# Designing a minibinder for a Holliday junction resolvase-related domain

A binder at this site has to handle mixed chemistry: the target, a Holliday junction resolvase-related domain-containing protein, presents charged side chains next to methionines, phenylalanines and prolines. Burying nonpolar surface is generally favorable, but any polar group buried with it needs a partner. The structures and binding outcomes here are all computed, with no affinity measurements behind them.

Target sequence: MNKERKDAIKRSRAVIKGQMAEQMAPFFPDFPCNPNDVKFIGKPIDFVGFTEDEIIFIEMKTGNSQLNENEKRIKRLIESKKVRYIEYKVKI

Starting minibinder, 87 residues: MSFIDEIKEILKNIKNKDSLEKLKEILKEKIKNGEFDIKEIRKALQDVFLDKLDKLDEEDDDIEEIPKKYNQLTSLYKELFKWLAEQ

Modelled complex:
């Protein structure tokens, strides 16, 4: 009852802080690419950046947060360069 | 007191669009004159914003007021963050 209410407040604050950080993070000076080069995706990874020289996958982690199993799998694919480019042509 | 400490103090006291625009004019002049590194100003803004965000975490609010307070905080700082990133 009182504990459940406090837990709900904590969860609401954590969600809202995360959302604010995601909106603001591209404008922080230590963000790894320019705001104009980055696209927020959310899942399975937070951001993808397209700079002059590279494509950057960026996952924001806060506090004690760790990569989950799906995030670890995607990280391994990226680090081992298992990435393809495909022109999927749709006839109209 | 360093210029960066002075800027941090001004940033902490931004309350409305008028004070935001006055700060922009001060920053334009100092950047034009080579008095500040733009990256240092952006870092100062980040530090002030994150400190204010942490202080909102410590307030005793009901669940209905939490989004309002966070949105109020970001509305002024978002414009300045974006403006500085464009300089």
């Amino acid at each position: 009852m009182n504990k459940e209410r406090k837990d709900a407040i904590k969860r609401s604050r954590a969600v809202i802080k995360g959302q604010m950080a995601e909106q603001m993070a591209p404008f922080f000076p230590d963000f790894p690419c320019n705001p104009n080069d980055v696209k927020f995706i959310g899942k399975p990874i937070d951001f993808v950046g397209f700079t002059e020289d590279e494509i950057i996958f960026i996952e924001m982690k806060t506090g004690n947060s760790q990569l989950n199993e799906n995030e670890k799998r995607i990280k391994r694919l990226i680090e081992s360069k298992k990435v393809r480019y495909i022109e999927y042509k749709v006839k109209i | 007191m360093s210029f960066i400490d002075e800027i941090k103090e001004i940033l902490k006291n931004i309350k409305n669009k008028d004070s935001l625009e006055k700060l922009k004019e001060i920053l334009k002049e100092k950047i034009k004159n080579g008095e500040f590194d733009i990256k240092e100003i952006r870092k100062a803004l980040q530090d002030v914003f994150l400190d204010k965000l942490d202080k909102l975490d410590e307030e005793d609010d009901d669940i209905e007021e939490i989004p309002k307070k966070y949105n109020q905080l970001t509305s002024l700082y978002k414009e300045l963050f974006k403006w500085l990133a464009e300089q």

The starting binder meets the target with helix 3, helix 4 and the loop between them, and serves as the initial lead. Mutations always refer to the binder.

## 1. K43I and L56R

On helix 3, K43 grazes target P29 and L56 grazes target R13. With both replaced, predicted binding is essentially unchanged, and the starting design remains the current lead. I43 packs against that proline, while R56 stays peripheral. Neither position appears decisive here.

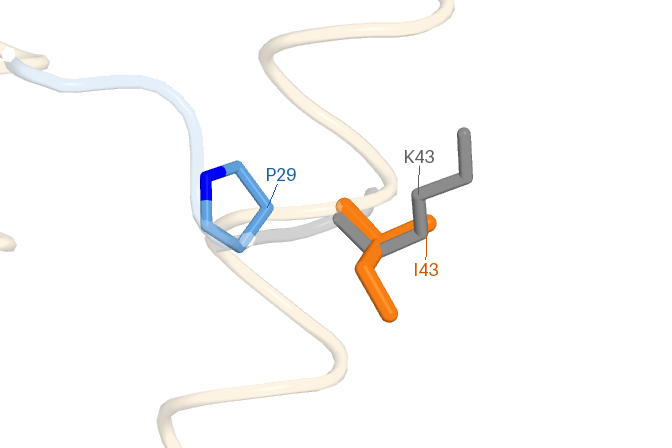
K43I beside target P29, with the old side chain gray, the new one orange and target residues blue. Here and below, any dashes link polar atoms that lie close in one sampled model; only those that persist from model to model count as bonds in the text.

## 2. R42Y, L56A and F81M

R42, on helix 3, hydrogen-bonds to the target's F27 backbone and rests against its P29. L56 is marginal, while F81, on helix 4, contacts target M24, F27 and F28. The modelled interface deteriorates, and the mutations are dropped. No reliable pose emerges. Losing either arginine's hydrogen-bond donors or phenylalanine's ring could be responsible.

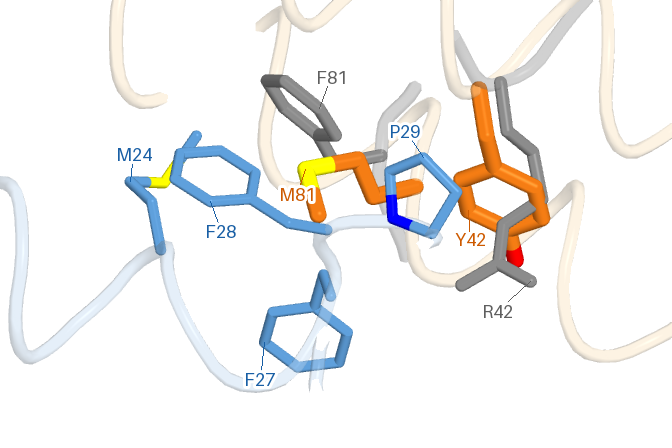
R42Y and F81M, overlaid on the earlier pose, near target M24, F27, F28 and P29.

## 3. E64P and Y70F

Loop residue E64 has no lasting target contact; Y70, on helix 4, lies against target I16 and K17. Predicted binding is improved, making this the current lead. F70 now meets target M20, as do binder F49 and L53, although binder D54 loses its salt bridge to target K17. Removing the hydroxyl may ease burial beside methionine. P64 makes no steady contact but could stiffen the loop, so either mutation may contribute.

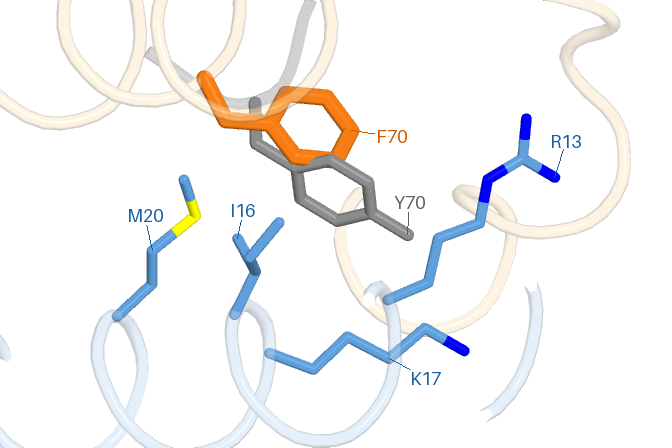
Y70F among target R13, I16, K17 and M20.

## 4. T74V and Y77M

On helix 4, T74 contacts target M24, which Y77 only brushes. The pair is predicted to stabilize the complex and is carried forward. V74 touches target Q23 and M24, and M77 reaches target F27. Binder R42 gains hydrogen bonds to the backbone of target P26 and F28. Both mutations remove a hydroxyl, which plausibly suits this oily patch, though their effects cannot be separated.

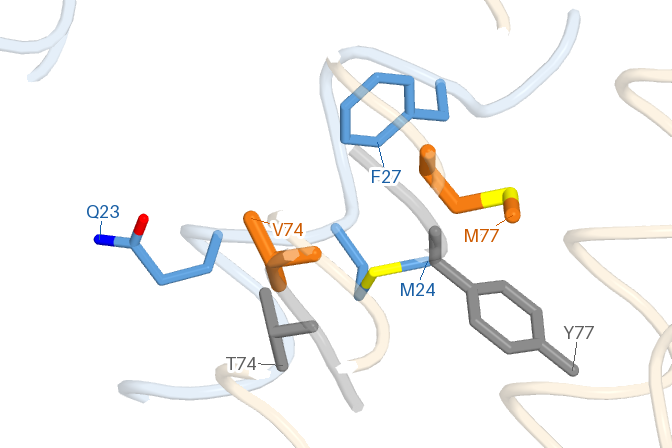
T74V and Y77M near target Q23, M24 and F27, with the old binder overlaid on the new pose.

## 5. F49Y and F81H

F49, on helix 3, nestles among target M20, A21, M24 and F28. F81 now contacts target F27 and P35, with a backbone hydrogen bond to target N36. The modelled interface deteriorates sharply, so design 4 stays the lead. Y49 and H81 hydrogen-bond to the backbone of target M20 and F27, respectively, but binder R42 loses the bonds it just gained. The new bonds may not repay the cost of burying polar groups.

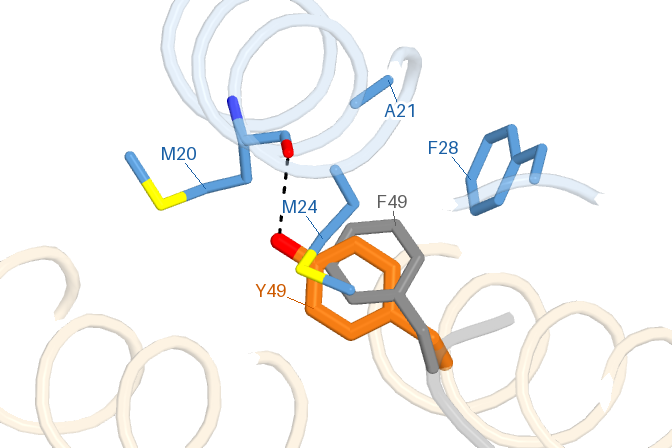
F49Y amid target M20, A21, M24 and F28.

## 6. K39Q, I63E and L73F

K39, on helix 3, skims target P29. Loop residue I63 contacts target R13 and I16, and L73, on helix 4, meets target M24. By the model, this design is more likely to bind, and it becomes the current lead. Q39 hydrogen-bonds to the target's P29 backbone, while F73 keeps the methionine contact. E63 has no steady partner, but binder D62 gains a salt bridge to target R5, and binder P64 settles against target S12 and R13. The new hydrogen bond, larger ring and altered loop contacts could all help.

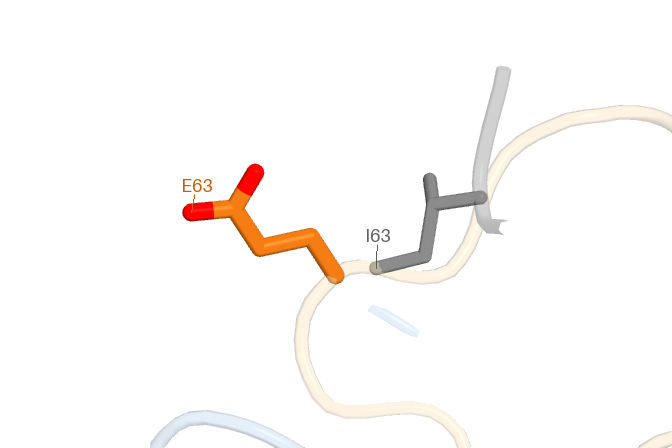
I63E, with the old binder overlaid on the new pose and no target residue close enough to draw.

## 7. K22E, L53V and D61V

K22, on helix 2, has no steady target contact. L53, on helix 3, touches target K17 and M20, and loop residue D61 grazes target I9 and R13. Predicted binding is greatly reduced; design 6 holds. V53 keeps leucine's partners and V61 stays marginal, but the pose shifts, costing binder Q39 and R42 hydrogen bonds. Shorter, β-branched valine may fit this helical position poorly, although the charge changes could also matter.

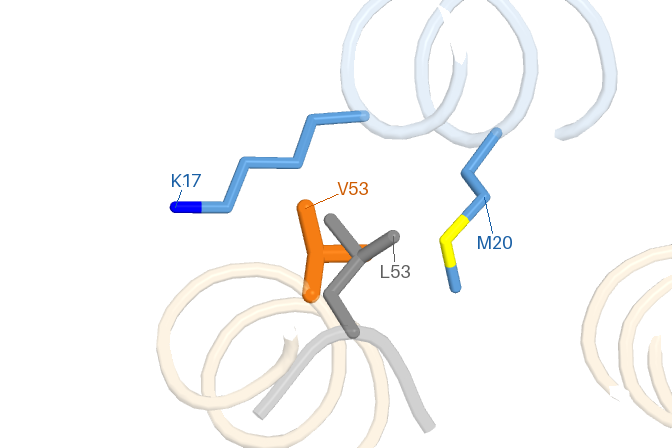
L53V beside target K17 and M20.

## 8. I31L and A85D

I31, on helix 2, makes no consistent target contact, and A85, late in helix 4, just reaches target N36. Together the mutations are predicted to destabilize the complex severely and are discarded. The model finds no dependable pose. The original contacts offer little explanation, though a new charge at the interface edge might be unwelcome.

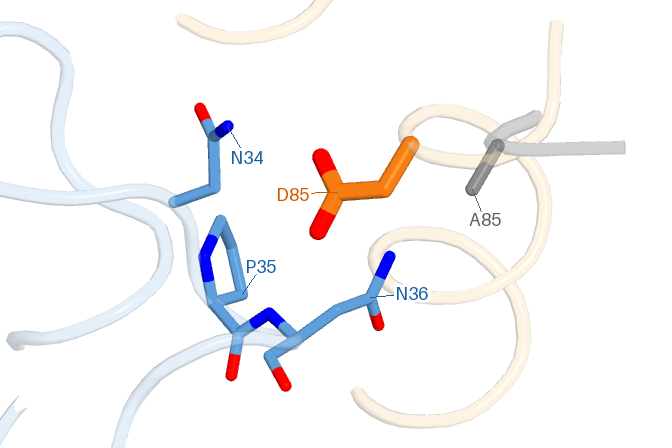
A85D, overlaid on the earlier pose, near target N34, P35 and N36.

## 9. N16D, F49Y and F81H

N16 is a loop residue without steady target contacts; F49 and F81 cover the target's M20–F28 patch and reach toward its P35. This design is far less likely to bind, by the model, and the lead stands. D16 finds no partner, Y49 again bonds to the target's M20 backbone, and H81 touches target M24 and F27 but leaves P35 and N36. Added polarity is again a plausible cost.

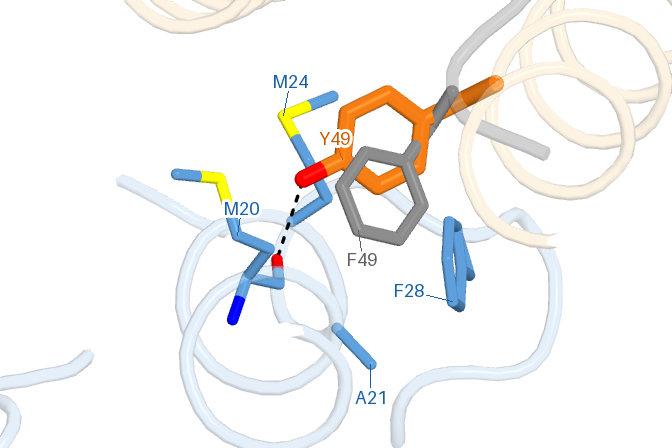
F49Y against target M20, A21, M24 and F28.

## 10. I31L and F81H

I31 lies outside the interface, while F81 spans target F27, P35 and N36. The modelled interface deteriorates markedly, and neither mutation is kept. L31 remains out of contact, H81 retains only target F27, and binder Q39 and R42 lose hydrogen bonds. Smaller, more polar histidine may anchor this end poorly, but I31L could also disturb the binder's own packing.

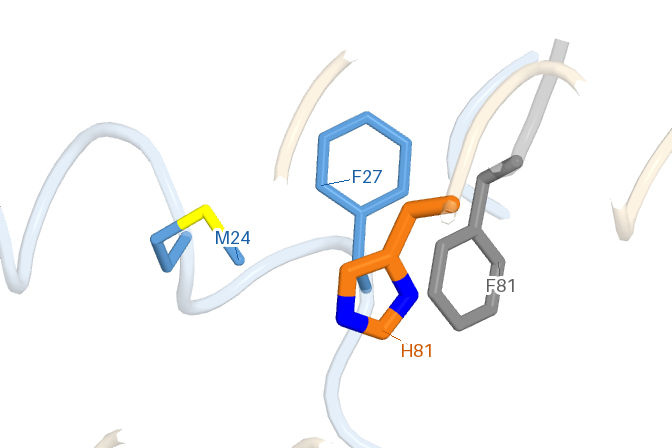
F81H near target M24 and F27, with the old binder overlaid on the new pose.

## 11. F49Y and F81H

The pair from design 5 is now applied to design 6, where F49 contacts target M20, A21, M24 and F28, and F81 meets target F27, P35 and N36. Predicted binding is much reduced, leaving the lead in place. No trustworthy pose results. Both backgrounds seem to prefer this pair of rings nonpolar.

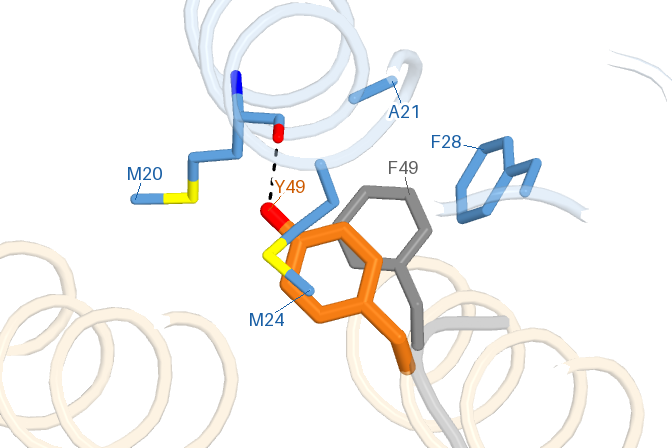
F49Y with target M20, A21, M24 and F28.

## 12. K24L and L53V

Binder K24, on helix 2, has no steady target partner; L53 rests on target K17 and M20. The combination is predicted to destabilize the complex strongly and is set aside. L24 stays out of contact and V53 keeps its partners, yet the pose moves and binder Q39 and R42 lose hydrogen bonds. The resemblance to design 7 points toward their shared valine.

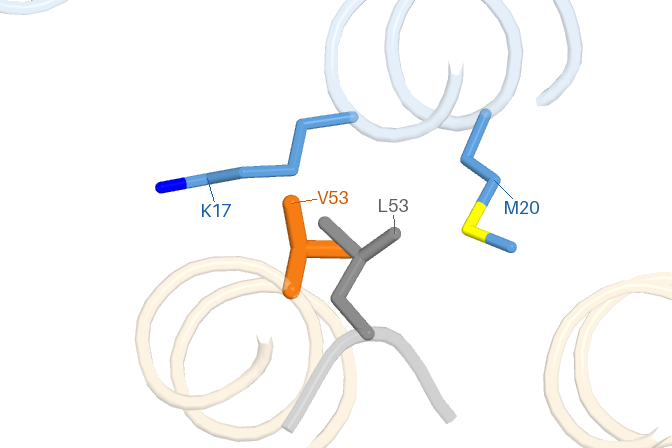
L53V next to target K17 and M20.

## 13. L53V and F81H

L53 contacts target K17 and M20, while F81 sits farther along, at target F27, P35 and N36. By the model, binding becomes far less likely, so the lead is retained. The pose cannot be placed with confidence, perhaps because nonpolar bulk shrinks at both sites.

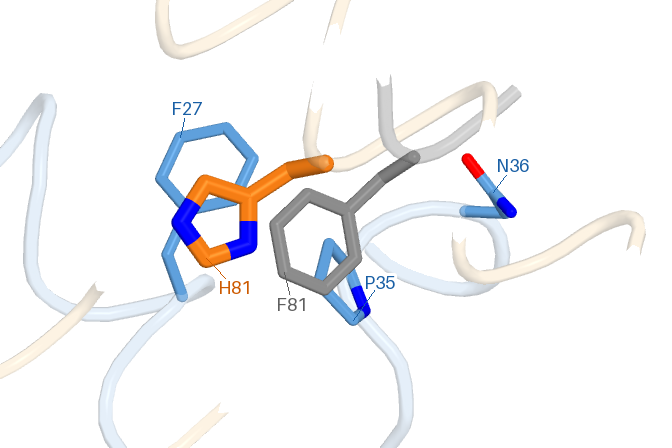
F81H, overlaid on the earlier pose, near target F27, P35 and N36.

## 14. F49I and D61V

F49 fills the space among target M20, A21, M24 and F28; D61 only brushes target I9 and R13. Predicted binding is reduced, and design 6 continues as the lead. I49 keeps target M24 and F28 but loses M20 and A21. V61 makes a backbone hydrogen bond to target R13, while binder D62 and P64 lose contacts. Isoleucine may lack the ring's reach, though the loop changes could share the cost.

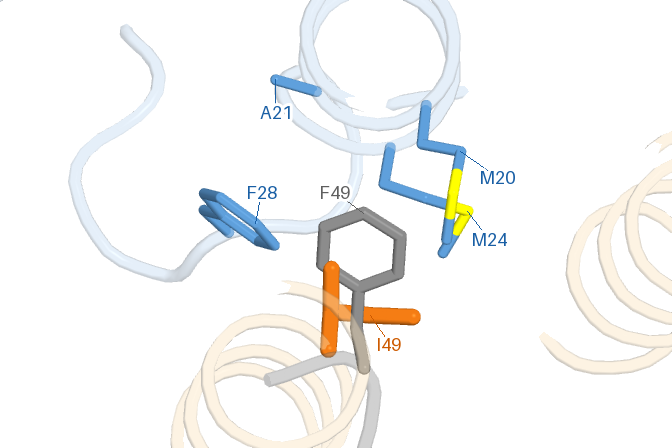
F49I among target M20, A21, M24 and F28.

## 15. F49Y, K52F and A85D

F49 occupies the target's M20–F28 patch, nearby K52 has no steady target contact, and A85 grazes target N36. The modelled interface deteriorates severely, and nothing is carried forward. No credible pose remains to inspect. F49Y and A85D have both accompanied large predicted losses before, so the role of K52F is unclear.

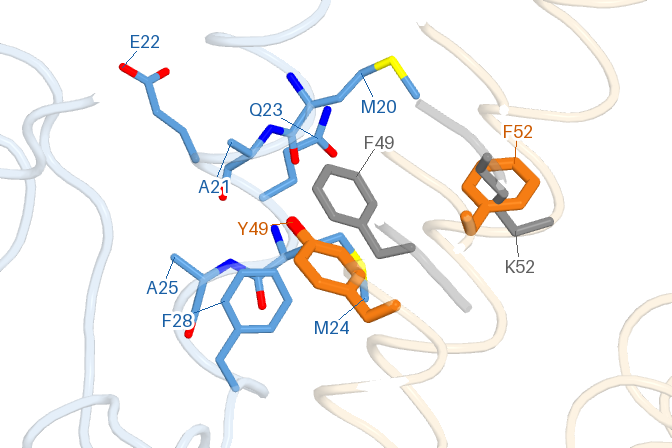
F49Y and K52F, overlaid on the earlier pose, near target M20 through A25 and F28.

## 16. L53V and F81N

L53 lies against target K17 and M20, and F81 against target F27 and P35. Predicted binding is sharply reduced, and the lead is unchanged. The model again yields no reliable pose. Small, polar asparagine probably cannot replace the ring's packing, although L53V confounds the comparison.

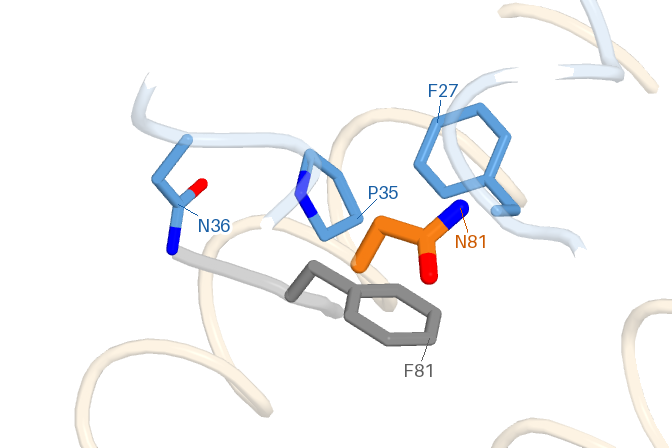
F81N, overlaid on the earlier pose, near target F27, P35 and N36.

## What the predictions favor

Design 6 is the best overall, carrying K39Q, I63E, E64P, Y70F, L73F, T74V and Y77M. Its interface is confidently modelled, and its predicted binding is greatly improved over the start.

Final sequence: MSFIDEIKEILKNIKNKDSLEKLKEILKEKIKNGEFDIQEIRKALQDVFLDKLDKLDEEDDDEPEIPKKFNQFVSLMKELFKWLAEQ

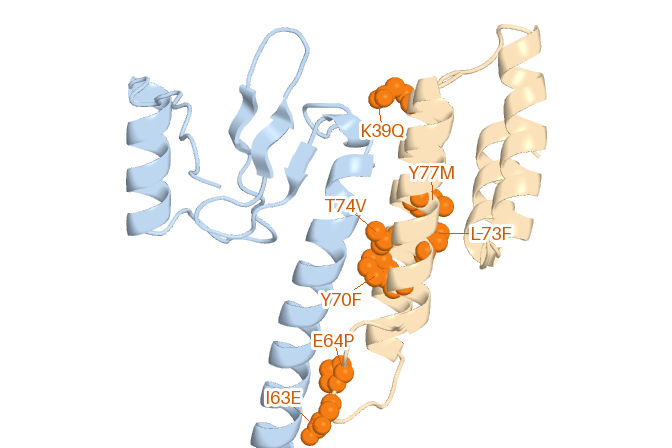
The final complex, with the target pale blue, the binder pale orange and side chains that differ from the start as orange spheres.

The predictions favor nonpolar coverage of target M20, M24, F27 and F28. Binder F49 and F81 supply broad rings, L53 reaches target K17 and M20, and helix 4 adds the hydroxyl-free F70, F73, V74 and M77.

Around this core, the model favors polar groups with partners. Binder R42 hydrogen-bonds to the backbone of target P26, F27, F28 and C33, and binder Q39 to that of target P29. Binder D57 and D62 form salt bridges with target K17 and R5, respectively, while binder P64 rests on target S12 and R13.

Because mutations always come in combinations, the cautions are inferences. The predictions argue against polar or smaller replacements for binder F49 and F81, even ones that add a hydrogen bond, and against valine at binder position 53. More tentatively, they disfavor replacing binder R42 or introducing I31L, D61V or A85D.